Researcher: A cysteine on a strand, flanked by a helix and a loop, marks this site on arsenate reductase from Pseudomonadota. The binder is a nanobody, numbered sequentially rather than by an antibody scheme.

The target is: MITYTLYHNPRCSKSRQTLSLLEQHGITPNIVLYLKTPPSPAILASCLTALGLSPRALLRTQEEAYTTLNLASEQCTDAQLLQAMSDNPALIERPIVMKQTADSCQAILGRPPENVLQLLSQ

The starting nanobody is: QVQLQESGGGLVEAGGSLRLSCLGSGLTDTVPMYGWFRQAPGKEREFVASINAAGDATNYADSVKGRFTISRDNAKNTVYLQMSSLKPEDTAVYYCAGWVGPNSRVWGQGTQVTVSS

Structure prediction before any mutation:
Amino acid sequence: MITYTLYHNPRCSKSRQTLSLLEQHGITPNIVLYLKTPPSPAILASCLTALGLSPRALLRTQEEAYTTLNLASEQCTDAQLLQAMSDNPALIERPIVMKQTADSCQAILGRPPENVLQLLSQ
Amino acid sequence: QVQLQESGGGLVEAGGSLRLSCLGSGLTDTVPMYGWFRQAPGKEREFVASINAAGDATNYADSVKGRFTISRDNAKNTVYLQMSSLKPEDTAVYYCAGWVGPNSRVWGQGTQVTVSS
């Protein structure tokens, strides 16, 4: 009835720590290796809705693609930013944890990893 | 903005079947979850079923398990509730809901389902 999904990068320490916290609380999340299986723009939009964040809040501005694609431009639409993250998944801030219950859909960014505990206490 | 419009309600005999539809418009591909709720006369609105955006995770109230099926057609931006083995106790106004933020839902106008004995 309750499901958790983790958008995971095994090379990211905060992503690993977030997974460890979930496991310490007896949770085995569905793991999405988003660098290998990039989320579609629609899936990213769903994540952002559950996070309560804009697309720009999810962008890693230090990534090469951010500069190369000129994503700092205010002329970029939300749709263009979502497509850029889907095509260049290194742009996506991580980890994202989605919690779905019968009557709710919530998400957090595991930065810091302890944010995931907010999902568990609810 | 997401807008939801239910249809398919009506009068049906006990043991019968009915399919409700919920047509979404607006930014519907940003909605992580849809659901059906119902409200019988003199009662609180209660959860019936939910489905996630991918369509692969569903939830049902105990009172409807095995009789009702939630599904969605992303191409038509429509969520369905297939109701079978209907009972007079299923008589209610049925509402479609969409989750549009972590603490925010939008609702349709509701569609009446009446099950006669």

Modeller: Every structure and change in binding here comes from computer prediction, not laboratory measurement. Each design is compared with its parent, the best design up to that point.

Researcher: What about threonine 30 to alanine in CDR1, with asparagine 52 to glutamine in CDR2?

Modeller: Predicted affinity is higher, and this becomes the parent. Ala30 keeps the hydrogen bond to target Thr49, which uses its backbone and needs no hydroxyl. Asn52 only grazed target Gln100; the longer Gln52 rests against it and hydrogen-bonds to target Thr3. That reach may help, though neither edit is isolated.

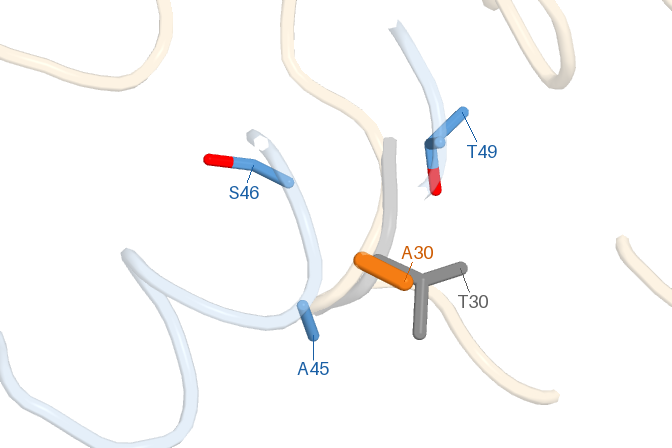
Threonine 30 to alanine beside target Ala45, Ser46 and Thr49, with the old side chain gray, the new orange and the target blue. Each close-up shows one of several predicted models, with close polar atoms joined by dashes; only those that persist from model to model count as bonds in the text.

Researcher: And tryptophan 99 to leucine with proline 102 to arginine, both in CDR3?

Modeller: The predicted effect is strongly negative, with no reliable placement of the nanobody. The parent's Trp99 hydrogen-bonds to the backbone of target Asp103 and covers Ser104 and Cys105, while its Pro102 meets target Gly52. Leucine cannot make that bond, and arginine replaces a rigid ring with a flexible charge. Either could matter.

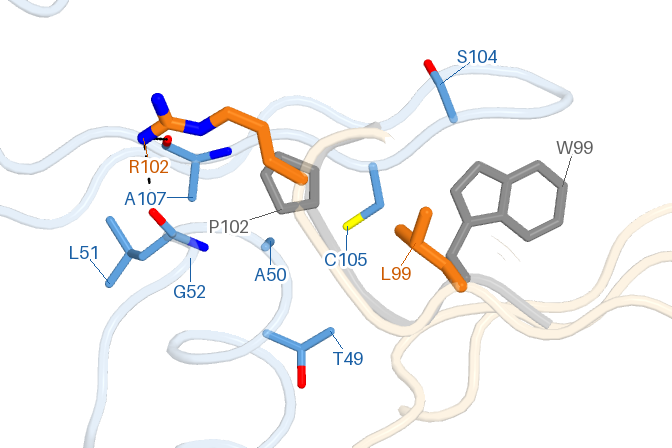
Tryptophan 99 to leucine and proline 102 to arginine near target Gly52, Ser104 and Cys105.

Researcher: In CDR1, what of threonine 28 to isoleucine, alanine 30 to isoleucine and proline 32 to alanine?

Modeller: This is expected to be a stronger binder, and all three carry forward. Position 28 makes no lasting contact either way, and Ile30 keeps the backbone bond. Ala32 still touches target Ser46 and Thr49 but, unlike proline, misses Cys105. In CDR2, Gln52 switches its bond to target Gln100 and Ala54 meets the target helix at Ala42 and Ile43, suggesting the nanobody settles differently.

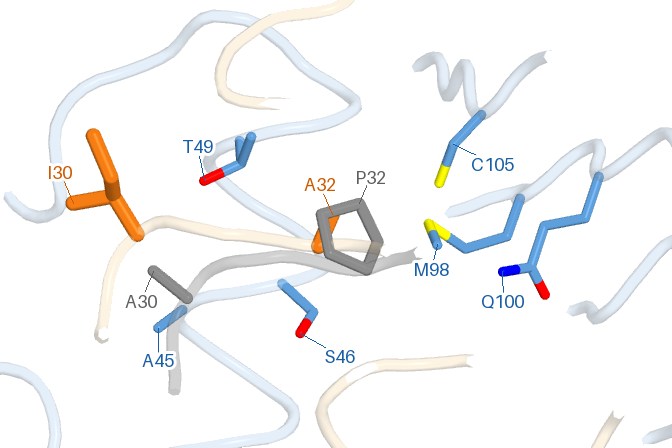
Proline 32 to alanine and alanine 30 to isoleucine near target Ala45, Ser46 and Thr49.

Researcher: Valine 100 to histidine, in CDR3?

Modeller: It is computed to be highly unfavorable, leaving the binding position uncertain. Val100 only brushes target Thr49, so lost contact explains little. A larger, polar ring may crowd the helix or disturb the nanobody's own loop.

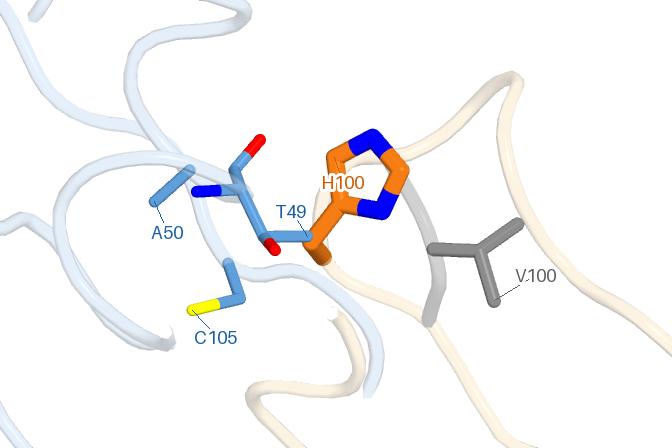
Valine 100 to histidine, overlaid on the parent's pose, near target Thr49, Ala50 and Cys105.

Researcher: Isoleucine 30 to valine and valine 31 to arginine, in CDR1?

Modeller: Predicted affinity is much lower, and no dependable complex emerges. Valine could still supply the backbone bond at 30. Val31 lies just at the edge of target Ser46, where a long, charged arginine may not fit, but the edits are not separated.

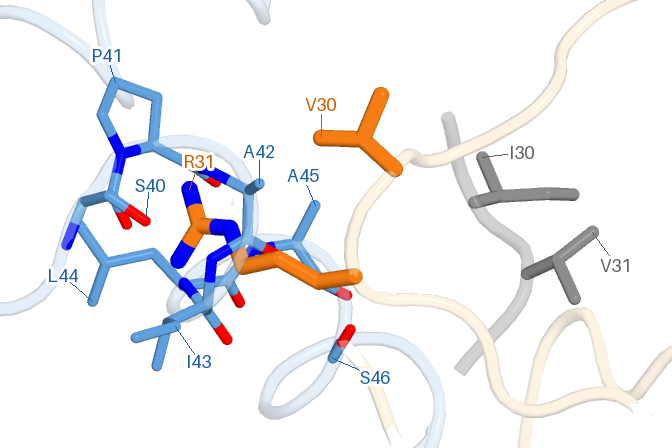
Valine 31 to arginine and isoleucine 30 to valine, overlaid on the parent's pose, near target Ala42, Ala45 and Ser46.

Researcher: How does tryptophan 99 to glutamate fare?

Modeller: A far weaker binder is expected, with no settled orientation. Glutamate gives up the ring that lies against target Asp103 and Ser104, and probably brings repulsion by placing a negative charge near that aspartate.

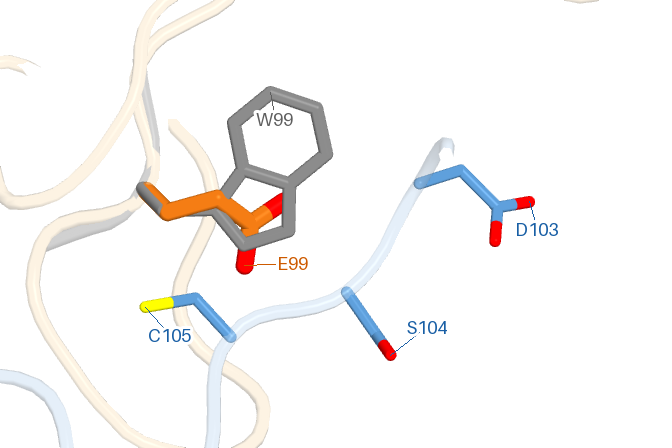
Tryptophan 99 to glutamate, overlaid on the parent's pose, near target Asp103, Ser104 and Cys105.

Researcher: Take glutamine 52 to leucine, alanine 57 to serine and asparagine 59 to lysine in CDR2, plus tryptophan 99 to leucine.

Modeller: The predicted effect is positive, giving a new parent. Leu52 loses its hydrogen bond to target Gln100 but stays against it, and Ser57 now bonds there instead. Asn59 touched only target Ala102; the longer Lys59 runs along Gln100 to Ala102 and bonds to Thr3 and the Met1 backbone. Leu99 trades target Asp103 and Ser104 for the largely nonpolar Cys105. Credit cannot be divided, but leucine evidently can work at 99.

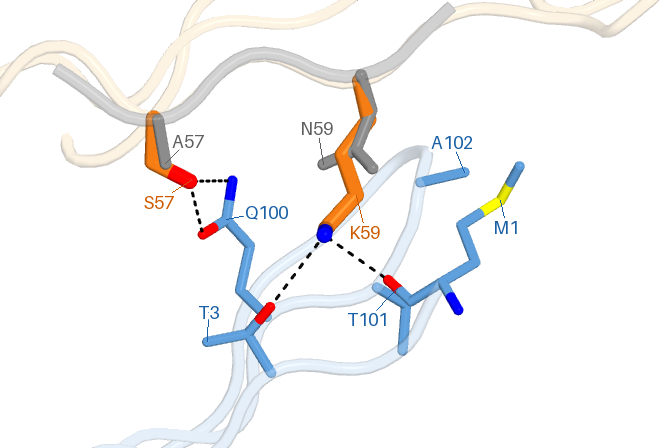
Asparagine 59 to lysine and alanine 57 to serine near target Met1, Thr3, Gln100 and Ala102.

Researcher: Alanine 32 to valine in CDR1, with alanine 54 to aspartate in CDR2?

Modeller: Predicted affinity falls steeply, and the placement becomes unreliable. Both alanines sit against the target helix, Ala32 at Ser46 and Thr49, Ala54 at Ala42 and Ile43. Valine may be too wide, and aspartate would put a charge on a nonpolar patch.

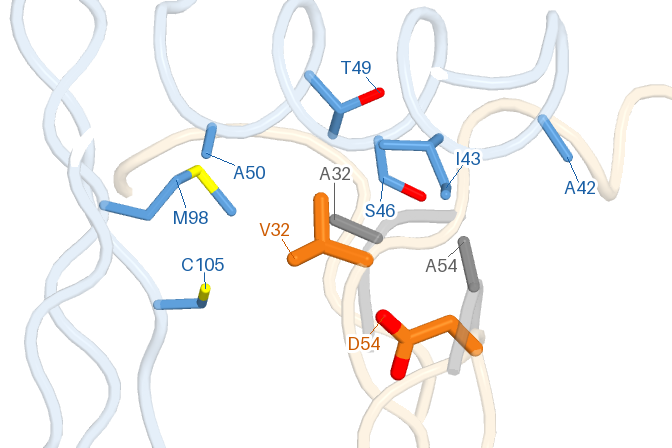
Alanine 32 to valine and alanine 54 to aspartate near target Ala42, Ile43, Ser46 and Thr49.

Researcher: Glycine 55 to serine, also in CDR2?

Modeller: That is computed to be favorable, and it is kept. Neither residue holds a contact with the target, so the effect is presumably indirect, perhaps through a less flexible loop. Leu52 gains target Met98, while Ala54 leaves the helix and Ala32 loses target Ser46.

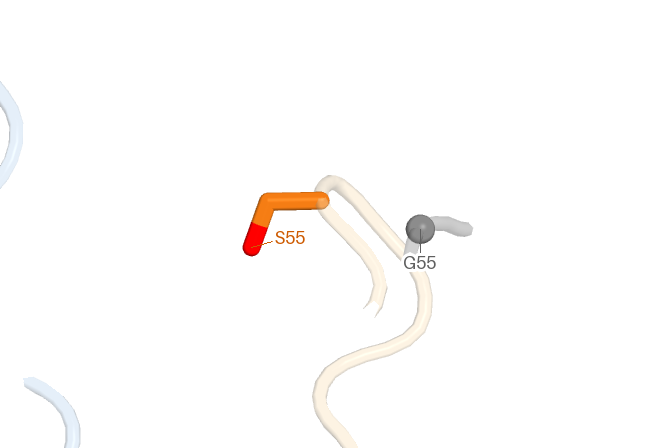
Glycine 55 to serine, with no target residue near enough to draw.

Researcher: What happens with leucine 99 to tryptophan?

Modeller: Predicted affinity is lower, so leucine stays. Tryptophan regains its bond to the backbone of target Asp103 but gives up Cys105. Meanwhile the nanobody's Arg105 loses its own bond to that backbone, and framework Phe47 loses touch with Asp103. The big ring seems to displace as much as it adds, or more.

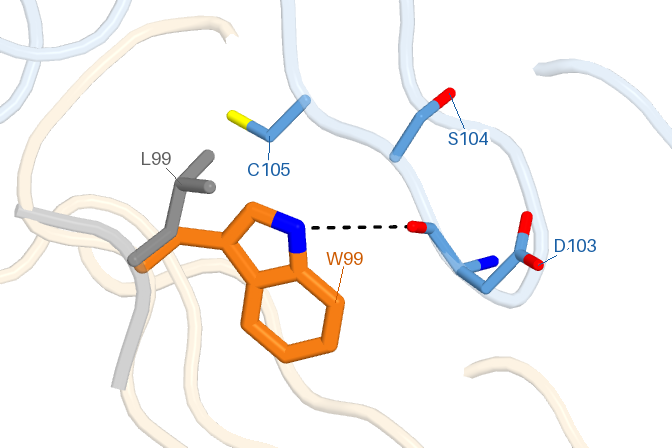
Leucine 99 to tryptophan near target Asp103, Ser104 and Cys105.

Researcher: Suppose leucine 99 to tryptophan comes with isoleucine 30 to threonine, valine 31 to isoleucine and lysine 59 to asparagine.

Modeller: The predicted effect is negative and large. Thr30 keeps its backbone bond and Ile31 adds one to target Ser46. Asn59 bonds to the backbone of target Met1 and Thr101 but loses Thr3 and Gln100. Trp99 again abandons target Cys105, and the nanobody's Arg105 loses its Asp103 bond. The new bonds apparently do not compensate.

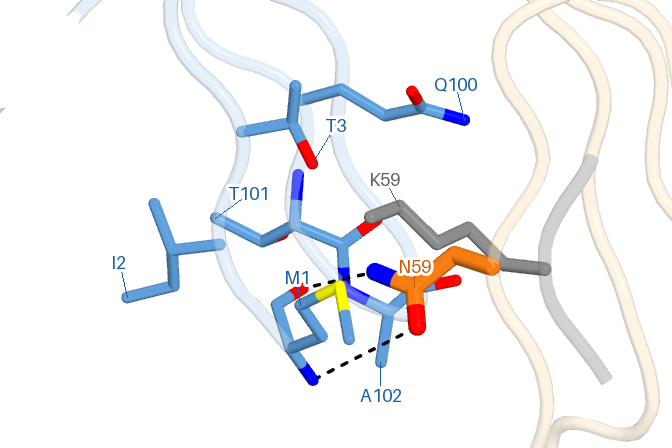
Lysine 59 to asparagine near target Met1, Thr3, Gln100 and Thr101.

Researcher: And aspartate 29 to serine in CDR1, with serine 55 to glycine and lysine 59 to asparagine?

Modeller: This is expected to be a weaker binder. Asp29 rested on target Ala42, whereas Ser29 just skims Ala45. Asn59 retains only target Ala102, and with glycine back at 55, Leu52 loses target Met98 and Cys105. Each loss could contribute.

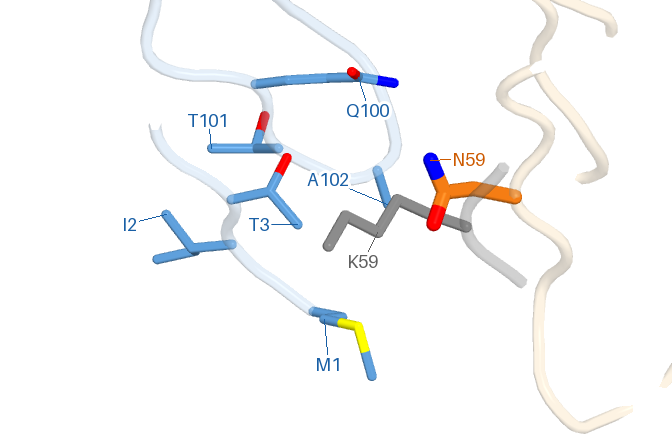
Lysine 59 to asparagine near target Met1, Thr3 and Ala102.

Researcher: Aspartate 29 to glutamate, alanine 32 to valine and lysine 59 to alanine?

Modeller: The combination is computed to be very unfavorable. Glu29 slips off target Ala42, and Ala59 is too short for lysine's bonds to Met1 and Thr3. Val32 adds target Ser46 and Cys105, but neighboring Met33 loses Gln100 and Cys105, and Leu52 loses Met98.

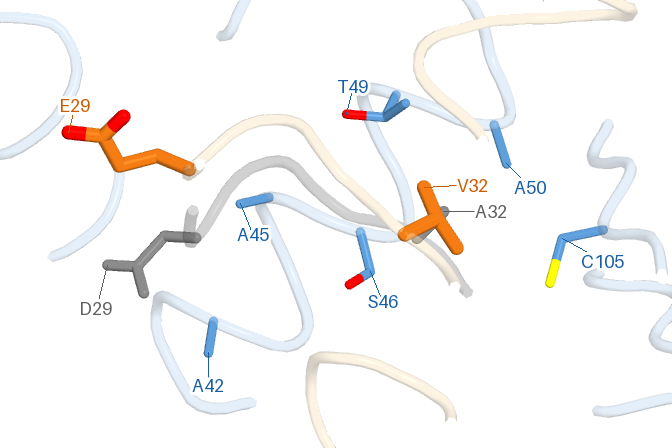
Alanine 32 to valine and aspartate 29 to glutamate near target Ala42, Ser46, Thr49 and Cys105.

Researcher: Consider methionine 33 to leucine in CDR1, with serine 50 to threonine, leucine 52 to phenylalanine and threonine 58 to glycine in CDR2.

Modeller: Predicted affinity is far lower, without a trustworthy complex. In the parent, Met33 and Leu52 both cover target Gln100 and Cys105, Ser50 bonds to the Ala102 backbone, and Thr58 hardly reaches the target. Added branching and bulk may spoil this close fit, though no single edit can be blamed.

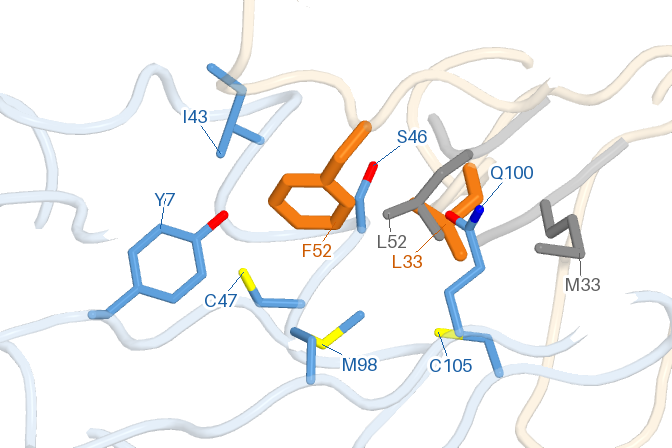
Methionine 33 to leucine and leucine 52 to phenylalanine near target Met98, Gln100 and Cys105.

Researcher: What about aspartate 29 to phenylalanine, serine 50 to phenylalanine and proline 102 to methionine?

Modeller: A much weaker binder is predicted, and its position is unresolved. Phe50 lacks the hydroxyl for bonding to target Ala102. The other edits put larger side chains where Asp29 meets target Ala42 and Pro102 meets target Gly52, so crowding is also plausible.

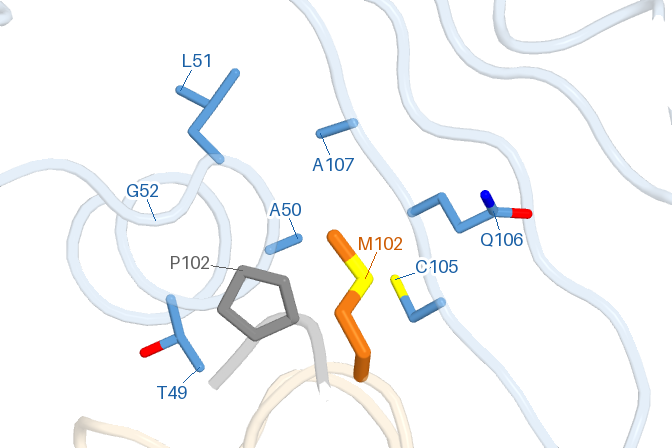
Proline 102 to methionine near target Leu51, Gly52 and Cys105.

Researcher: Alanine 32 to methionine, alone?

Modeller: The predicted effect is sharply negative. Alanine touched only target Thr49, and methionine adds Ser46, Ala50 and Cys105. Yet, as in the design with Val32 and Ala59, Met33 loses target Gln100 and Cys105, and Leu52 loses Met98. Bulk at 32 seems to pry its neighbors off the strands.

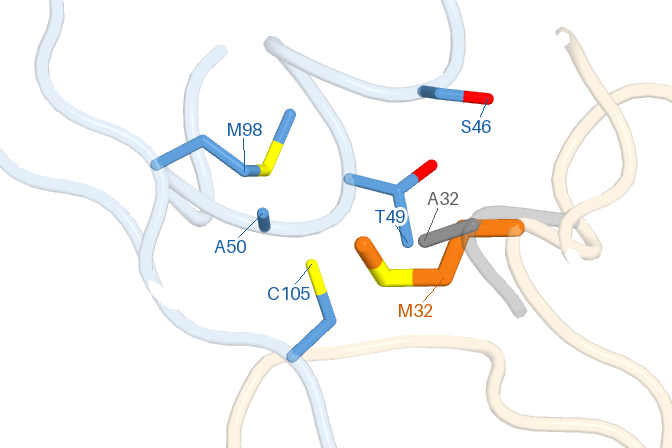
Alanine 32 to methionine near target Ser46, Thr49, Ala50 and Cys105.

Researcher: Isoleucine 30 to aspartate, with leucine 99 to methionine?

Modeller: Predicted affinity is lower. Asp30 preserves the backbone bond to target Thr49, and Met99 keeps target Cys105 while adding Ala50. These contacts do not explain the decline.

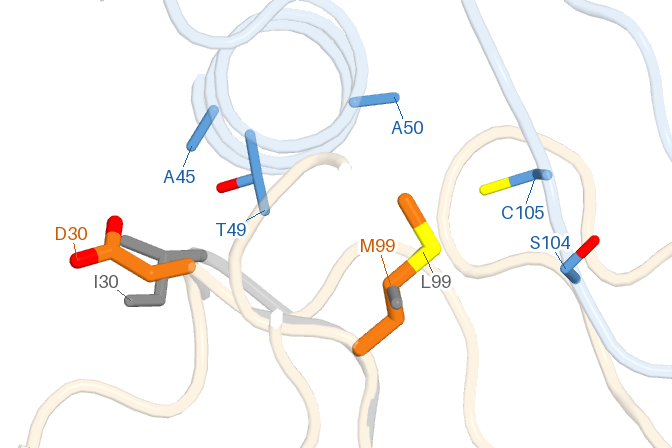
Leucine 99 to methionine and isoleucine 30 to aspartate near target Thr49, Ala50 and Cys105.

Researcher: And valine 31 to phenylalanine, alanine 32 to threonine, serine 57 to tyrosine and leucine 99 to phenylalanine?

Modeller: That is computed to be strongly unfavorable, with no clear way to dock. Every side chain grows: 31 and 32 beside the target helix, 57 where serine bonds to target Gln100, and 99 over Cys105. Overcrowding is a reasonable inference.

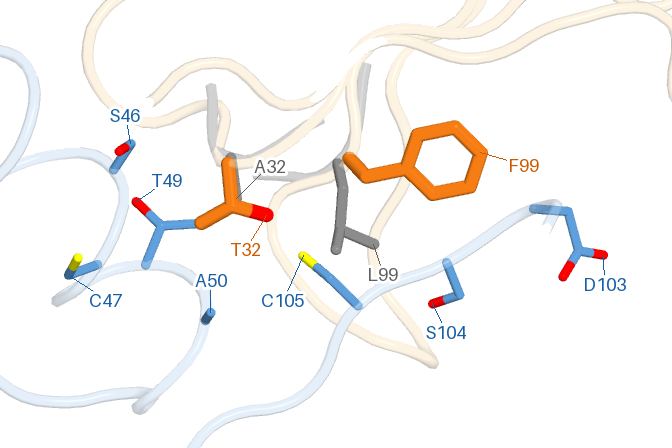
Alanine 32 to threonine and leucine 99 to phenylalanine, overlaid on the parent's pose, near target Thr49, Ala50 and Cys105.

Researcher: Which design comes out best?

Modeller: The one completed by glycine 55 to serine. It also carries Ile28, Ile30, Ala32, Leu52, Ser57, Lys59 and Leu99. Its modelled interface is confident, and its predicted affinity is far above the starting nanobody's.

Its sequence is: QVQLQESGGGLVEAGGSLRLSCLGSGLIDIVAMYGWFRQAPGKEREFVASILAASDSTKYADSVKGRFTISRDNAKNTVYLQMSSLKPEDTAVYYCAGLVGPNSRVWGQGTQVTVSS

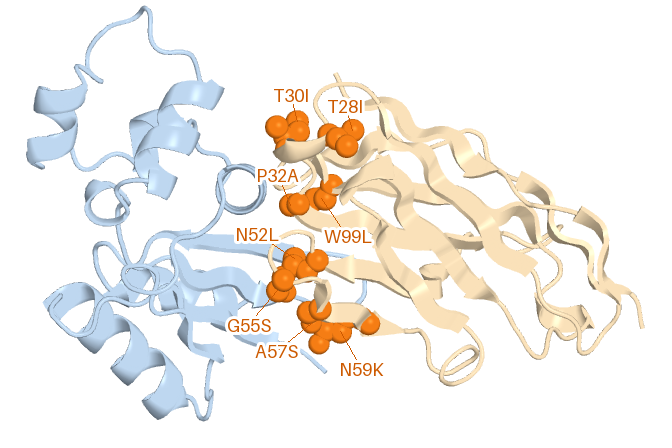
The final complex, with the target pale blue, the nanobody pale orange and side chains that differ from the start as orange spheres.

Researcher: So what does this target want from a binder?

Modeller: The predictions favor nonpolar side chains of moderate size around target Cys105, supplied by Met33, Leu52 and Leu99, with Leu52 also reaching Met98. Polar partners surround them: small hydroxyls at 50 and 57 for target Ala102 and Gln100, a long lysine at 59 for Met1 and Thr3, and the nanobody's Arg105 for Asp103 and Ser104. Against the target helix, they favor a backbone bond from position 30 and a small alanine at 32. Serine is preferred to glycine at 55, despite making no steady contact.

They disfavor bulk at 32, histidine at 100, and glutamate or a return to tryptophan at 99. Shortening Lys59 and replacing Ser50 or Pro102 also look risky, although those edits only appear in combination. An added contact is of doubtful value here if it pushes neighboring residues off the target.